# Side-chain choices for a minibinder against a plant thioredoxin domain

A binder at this site has to cover exposed aromatic rings and prolines while accommodating the charged and polar groups beside them, which are costly to take out of water without a partner. The target is the thioredoxin domain of 5'-adenylylsulfate reductase-like 4 from Arabidopsis thaliana, and the binder is a 90-residue helical miniprotein. All structures and binding effects described here are computed rather than measured.

Target sequence: GVESDERPRFVAVTEGDERWLQIALDMIHKNKCDYVALLFYASWCPFSRSFRPSFDVISSLYSSIPHFAIKESSIKPSTLSKYGVHGFPTLLLLNSTMRARYRGTRMLDSLVAFYSDVTG

Starting binder sequence: NRLRREIVAILREIVRVLREDGGEDPDLMEGLVEQLVDNIDAFKAADLKEFIQSLKRRAGDDPSPKLLELLRRLEAVVQELLEERERARQ

Predicted complex (target, then binder):
């Protein structure tokens, strides 16, 4: 296909659940975007709460990537395990062939480096 | 404090029981409990109460009697922690 001027621009983080996770995966498979960003979080986790502002900012900086925040209570336990989620918050960047897990600090500069490294 | 130490002790026993039961997600449950144990002072009593509901969802529809007892004990200690906080505000 032709990759013209019509790349989608995603304005805000989508609050997602099990259904939205499937939609995010479908976007990659249908070539609607090159990457999706998934933040798995828990409302009871203060580290998730403190990370969210940085995730909101990075979503604006990388607006060609759809960003989803997925609450742990809205996702089956088996699905969390399949994505290797063992704690919160967990941030993944996915494309059609790979899944990259963020292991850095909750600081924006570290996030920018991660996105830059993964997306080239 | 005594209540937080008791909460940690119960959480460690829950991890042991989950490993013995061979449930669907032992590594996930262990990881979540370890994150909580390692950072127990960062969690408010209300956060701990909500975490217990997350544990119950992950334990499924028919948890072992041993796990049920540990969850009951955990709920009781967390409730005591909430009540202690309310009394201190009077």

The site includes the target's W44, P46 and F47, the charged R49 and E72, a nonpolar patch at P77 and L80, and a loop running through H86 to F88. Each candidate makes one change to the running best, which is initially the starting binder.

## 1. F51L

Binder F51, in helix 3, rests against target W44. With leucine in its place, predicted binding is weaker, so phenylalanine stays. L51 still reaches W44, but its shorter, branched side chain probably fits the broad indole ring less well.

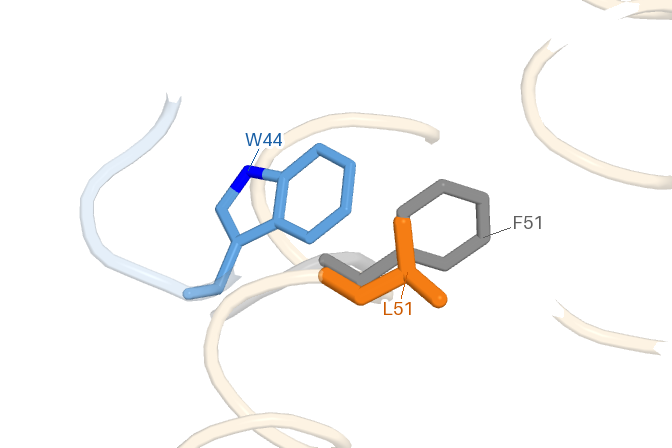
F51L beside target W44, with the old side chain gray, the new one orange and the target blue. Throughout, dashed lines are the polar contacts of just the one model drawn; the description keeps to bonds found in a majority of the models.

## 2. S54N

The binder's S54, in helix 3, forms a hydrogen bond with target E72. Asparagine is computed to be strongly unfavorable and is set aside. The binder can no longer be placed reliably, so its new contacts are unknown. A space suited to a small hydroxyl may be too tight for an amide.

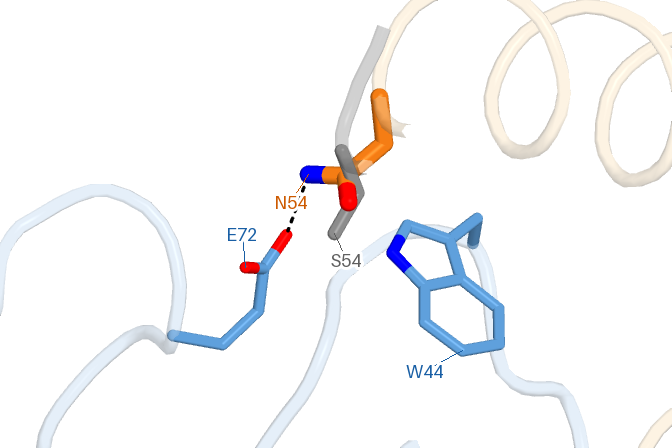
S54N with target W44 and E72.

## 3. N39W

In helix 2, binder N39 lies against target F47. Replacing it with tryptophan makes predicted affinity fall sharply, and the running best stands. No dependable model of the complex emerges. Although aromatic rings can pair well, the indole is probably too bulky for this position.

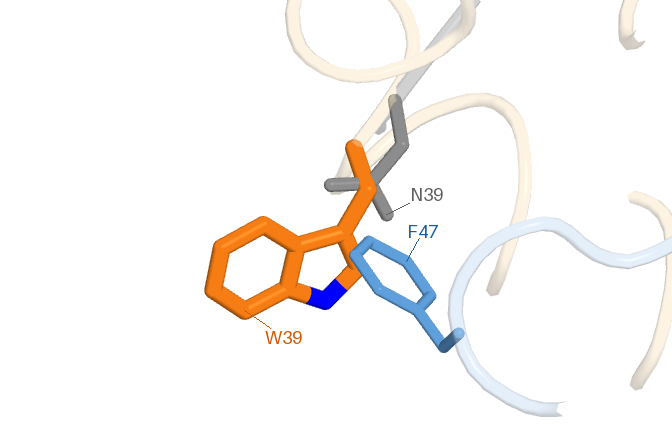
N39W next to target F47.

## 4. L36V

Binder L36, in helix 2, has no consistent contact with the target. Shortening it to valine is predicted to improve binding greatly, and this candidate becomes the running best. V36 only grazes target W44, while binder D25 loses its contact with target P77. These contacts do not explain the gain, though a smaller side chain may let the helices settle more comfortably.

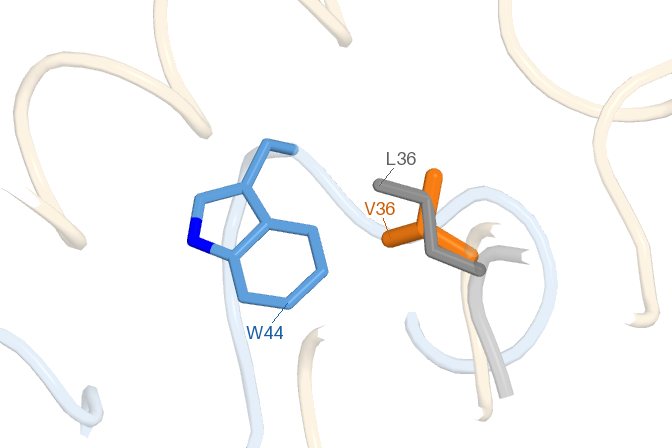
L36V near target W44.

## 5. D27N

Binder D27, in helix 2, just brushes target H86. The change to asparagine leaves predicted affinity about level and is not kept. N27 makes the same faint contact, suggesting that the negative charge matters little here.

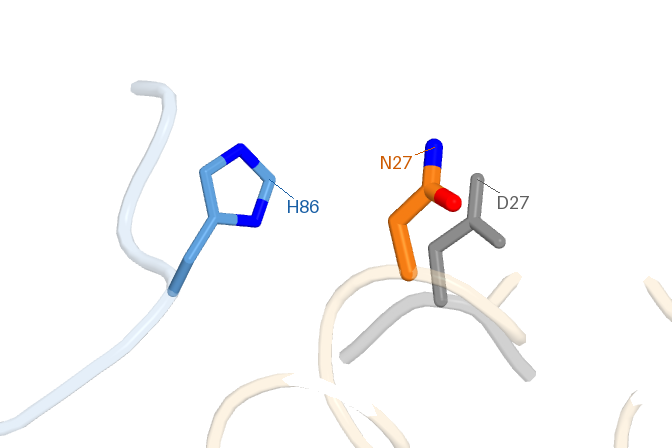
D27N alongside target H86.

## 6. D47V

The binder's D47, in helix 3, sits against target W44 and forms a salt bridge with target R49. Valine is predicted to be very harmful, so aspartate remains. The modelled arrangement is too uncertain for contacts to be read. Valine cannot pair with arginine's charge, which is a likely part of the cost.

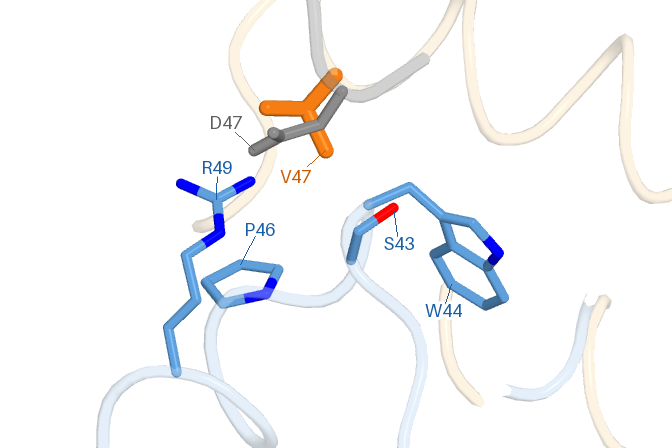
D47V among target S43, W44, P46 and R49.

## 7. V36Y

Tyrosine replaces binder V36, which lightly touches target W44. Predicted binding is much weaker, and valine is retained. The candidate has no trustworthy bound position. Since valine fares far better than both leucine and tyrosine, limited room is a plausible explanation.

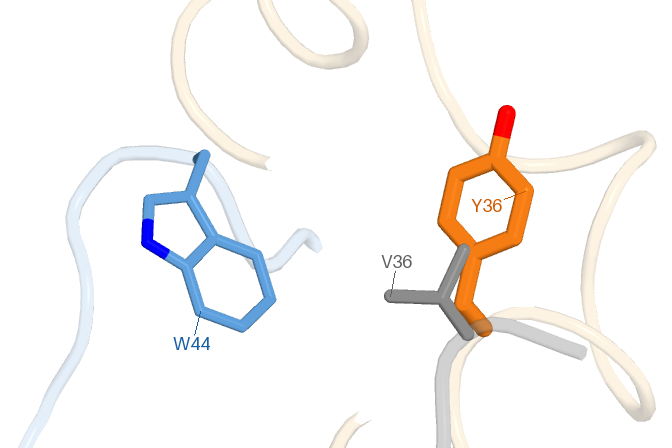
V36Y near target W44.

## 8. R58I

Binder R58, in helix 3, forms a salt bridge with target E72, hydrogen-bonds to that residue's backbone and leans on target P77. With isoleucine here, predicted affinity rises substantially, giving a new running best. I58 keeps the P77 contact and gives up the bonds to E72. A compact hydrocarbon probably suits the proline ring better than a flexible, charged chain, and binder R57 is still available to pair with E72.

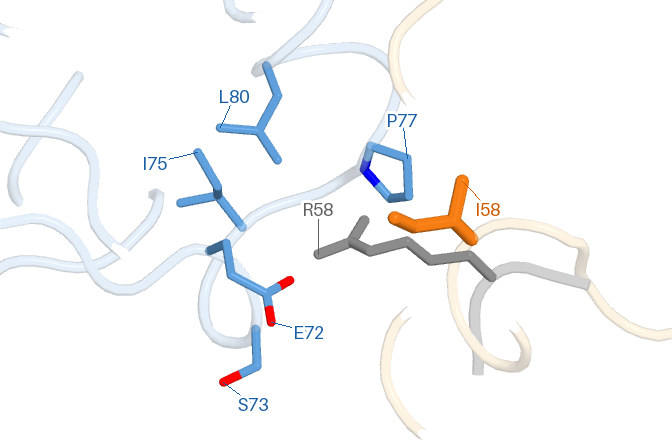
R58I with target E72, S73, I75, P77 and L80.

## 9. A42T

At the end of helix 2, binder A42 touches target F47. Threonine is computed to be roughly neutral and is not adopted. T42 meets target P46 as well as F47, but binder Q35 loses a contact with target G87. The gain and loss may offset each other.

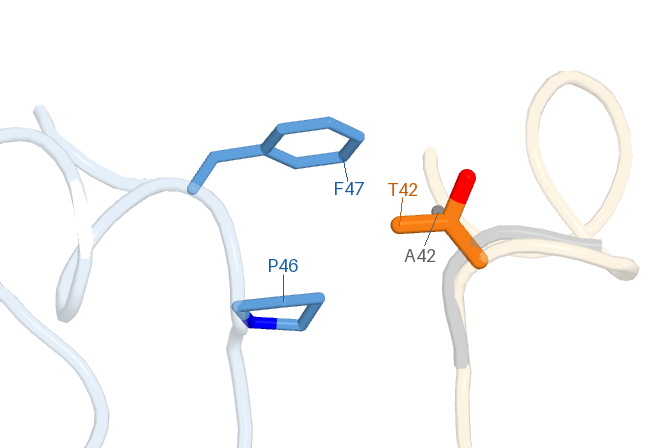
A42T beside target P46 and F47.

## 10. F51M

Methionine takes the place of binder F51, whose ring contacts target W44. Predicted binding is about the same, and F51 stays. M51 also lies against W44. Its flexible, unbranched chain may follow the indole surface in a way that leucine cannot, so an aromatic ring appears optional.

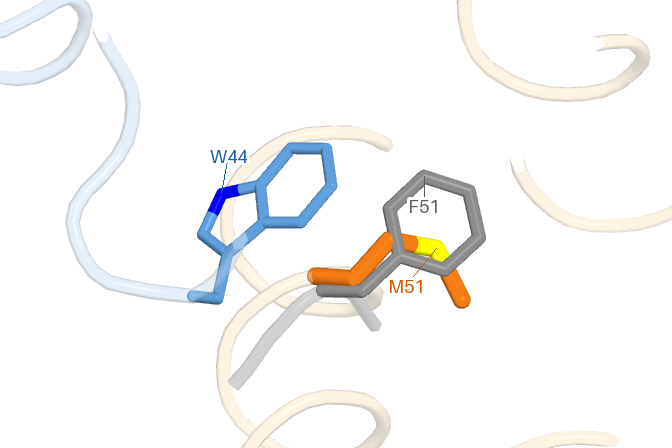
F51M against target W44.

## 11. D47T

This change puts threonine at binder D47, the neighbor of target W44 and salt-bridge partner of target R49. It is predicted to impair binding and is dropped. T47 holds the W44 contact but has no salt bridge. Together with the valine result, this points to a role for the negative charge, although both replacements are also β-branched and could strain the helix.

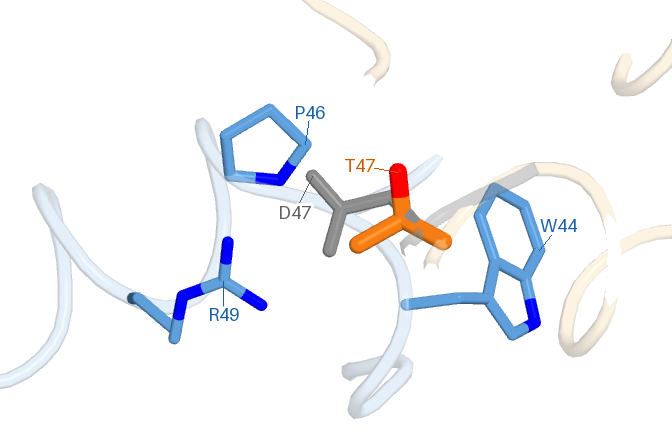
D47T with target W44, P46 and R49.

## 12. G31L

Binder G31, in helix 2, makes only glancing contact with target H86. Leucine is predicted to be harmless but no real help, so glycine remains. L31 sits more fully against H86. Covering this polar loop residue with hydrocarbon seems to add little.

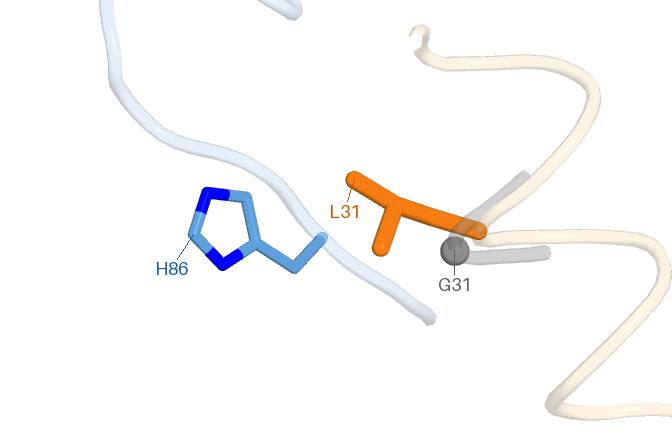
G31L next to target H86.

## 13. L18H

Binder L18 belongs to helix 1 and makes no lasting contact with the target. With histidine there, predicted binding is stronger, and the change joins the running best. H18 has no regular target partner either, so the contacts leave the result unexplained. An indirect effect on the binder's own helix packing is possible.

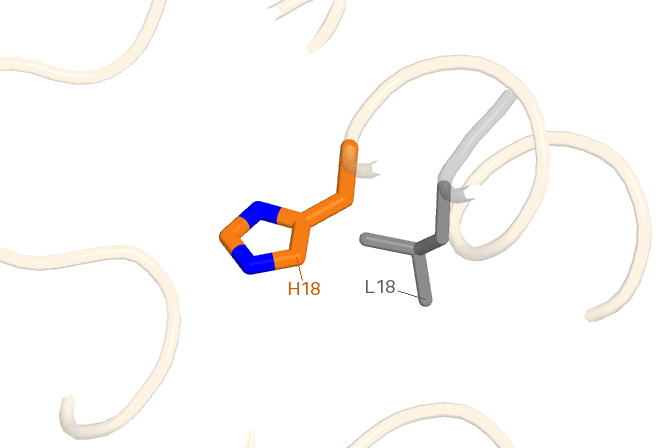
L18H, with no target residue near enough to be drawn.

## 14. L28G

In helix 2, binder L28 covers target P77 and L80. Removing its side chain with glycine is computed to be unfavorable, and leucine is kept. G28 merely skims target H86, and binder D25 loses the P77 contact that it has regained in the running best. The likely cost is leaving a nonpolar patch uncovered, perhaps along with a looser helix.

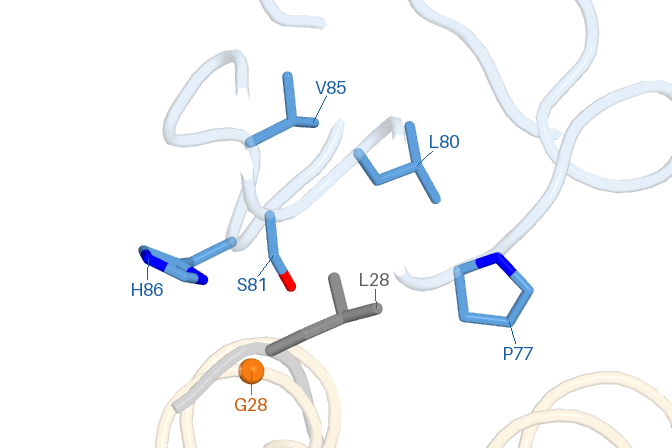
L28G among target P77, L80, S81, V85 and H86.

## 15. D25L

The binder's loop residue D25 touches target P77 and hydrogen-bonds to target S81. Predicted affinity hardly moves with leucine, and the running best is unchanged. L25 contacts target P77 and S78 without the hydrogen bond, while binder L32 loses contact with target G87. Added nonpolar contact may roughly balance these losses.

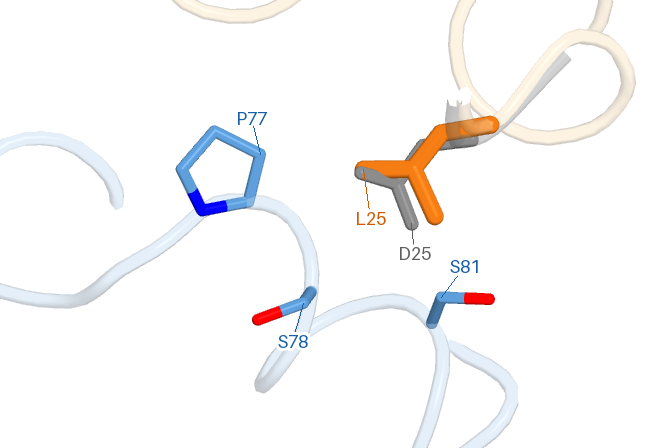
D25L with target P77, S78 and S81.

## 16. F43I

From the loop between helices 2 and 3, binder F43 nestles against target W44, P46 and F47. Isoleucine gives similar predicted binding and is not carried forward. I43 retains only P46, and binder L32, A42 and S54 lose their packing against target G87, F47 and W44, respectively. Binder V36 now presses on W44, which may compensate, though the contacts do not fully explain the tolerance.

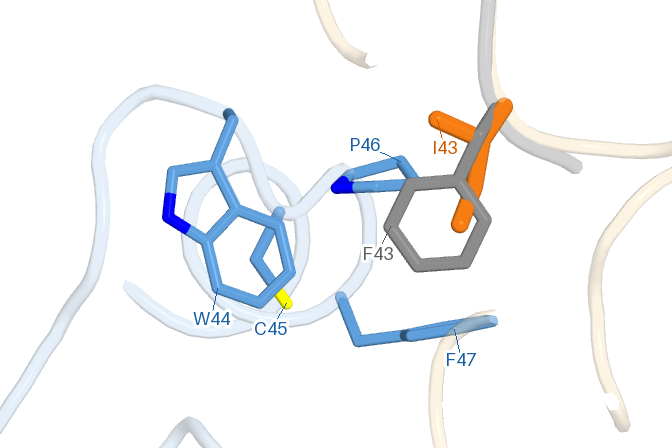
F43I beside target W44, C45, P46 and F47.

## 17. R85E

Binder R85, in helix 4, has no persistent target contact. Reversing its charge with glutamate has little computed effect on binding, so arginine stays. E85 likewise finds no partner, and binder S54 loses its packing against target W44. The position probably lies too far from the interface for its charge to matter.

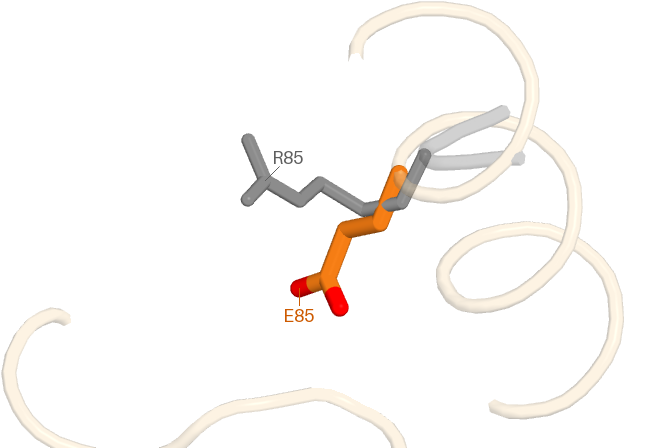
R85E, with no target residue within drawing distance.

## 18. D27S

Serine replaces binder D27, which sits at the fringe of target H86. The change is predicted to be neither helpful nor harmful and is not retained. S27 touches H86 just as lightly. Aspartate, asparagine and serine behave alike, as expected of a peripheral position.

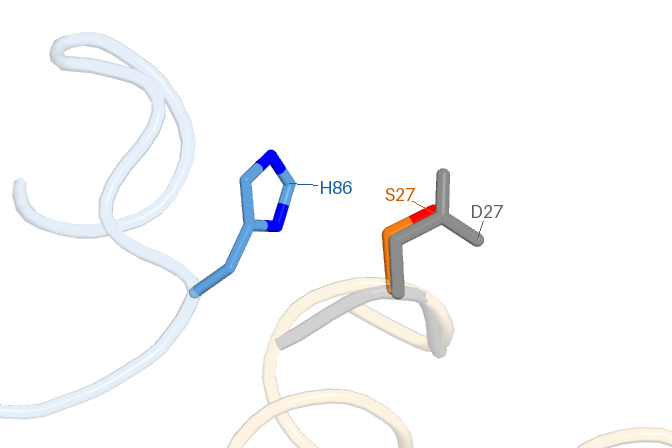
D27S alongside target H86.

## 19. D47E

Glutamate lengthens binder D47, which contacts target W44 and pairs with target R49. Predicted affinity is essentially unchanged, and aspartate stays. E47 preserves both the W44 contact and the salt bridge. Set against valine and threonine, this suggests that the carboxylate matters more than its exact reach.

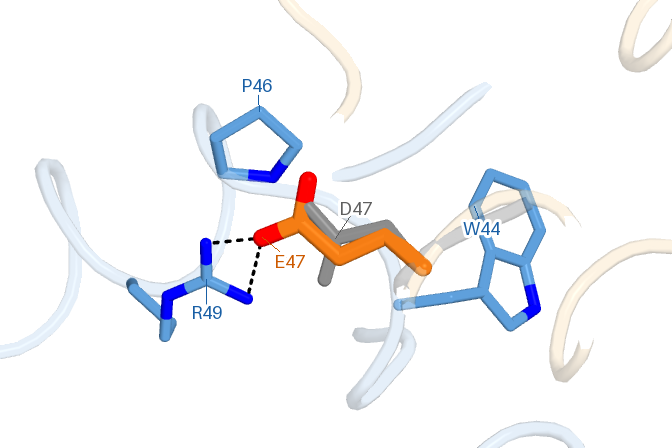
D47E with target W44, P46 and R49.

## The overall best design

The best design carries L36V, R58I and L18H. Its predicted binding is much stronger than that of the starting binder, and its interface is modelled with confidence.

Final binder sequence: NRLRREIVAILREIVRVHREDGGEDPDLMEGLVEQVVDNIDAFKAADLKEFIQSLKRIAGDDPSPKLLELLRRLEAVVQELLEERERARQ

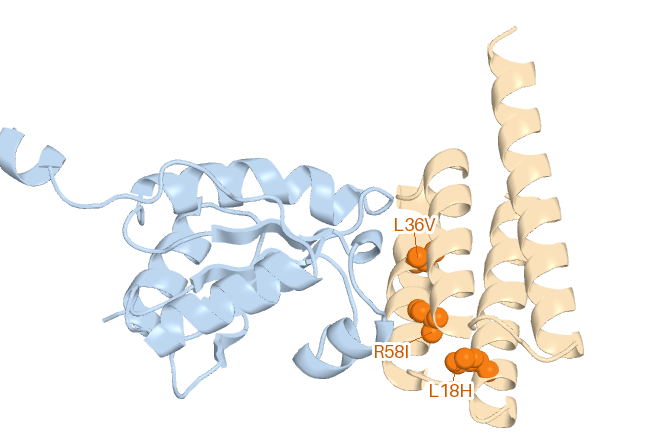
The whole final complex, with the target pale blue, the binder pale orange and the side chains that differ from the start as orange spheres.

## What this target wants from a binder

The predictions favor close-fitting cover for the target's W44, P46 and F47, supplied in part by binder N39, A42, F43 and F51. Binder position 51 accepts phenylalanine or methionine but does less well with leucine, while 43 tolerates isoleucine and 42 threonine. At target P77 and L80, they favor aliphatic side chains: leucine over glycine at binder 28, and isoleucine over arginine at 58.

Among polar contacts, the predictions favor aspartate or glutamate at binder 47, facing target R49, and a small serine at 54, facing target W44 and E72. The final model also pairs binder R57 with target E72 and binder E50 with target S43, and hydrogen-bonds binder L32 and Q35 to the target backbone at H86 and F88. No candidate varies those binder residues, so their individual worth is unknown.

The predictions argue against bulk in the binder where room appears limited, namely tyrosine at 36, tryptophan at 39 and even asparagine at 54, and against valine or threonine at 47. The changes tried at binder 25, 27, 31 and 85 make little computed difference. Positions with little or no target contact still deserve attention, since valine at binder 36 and histidine at 18 are both predicted to improve binding.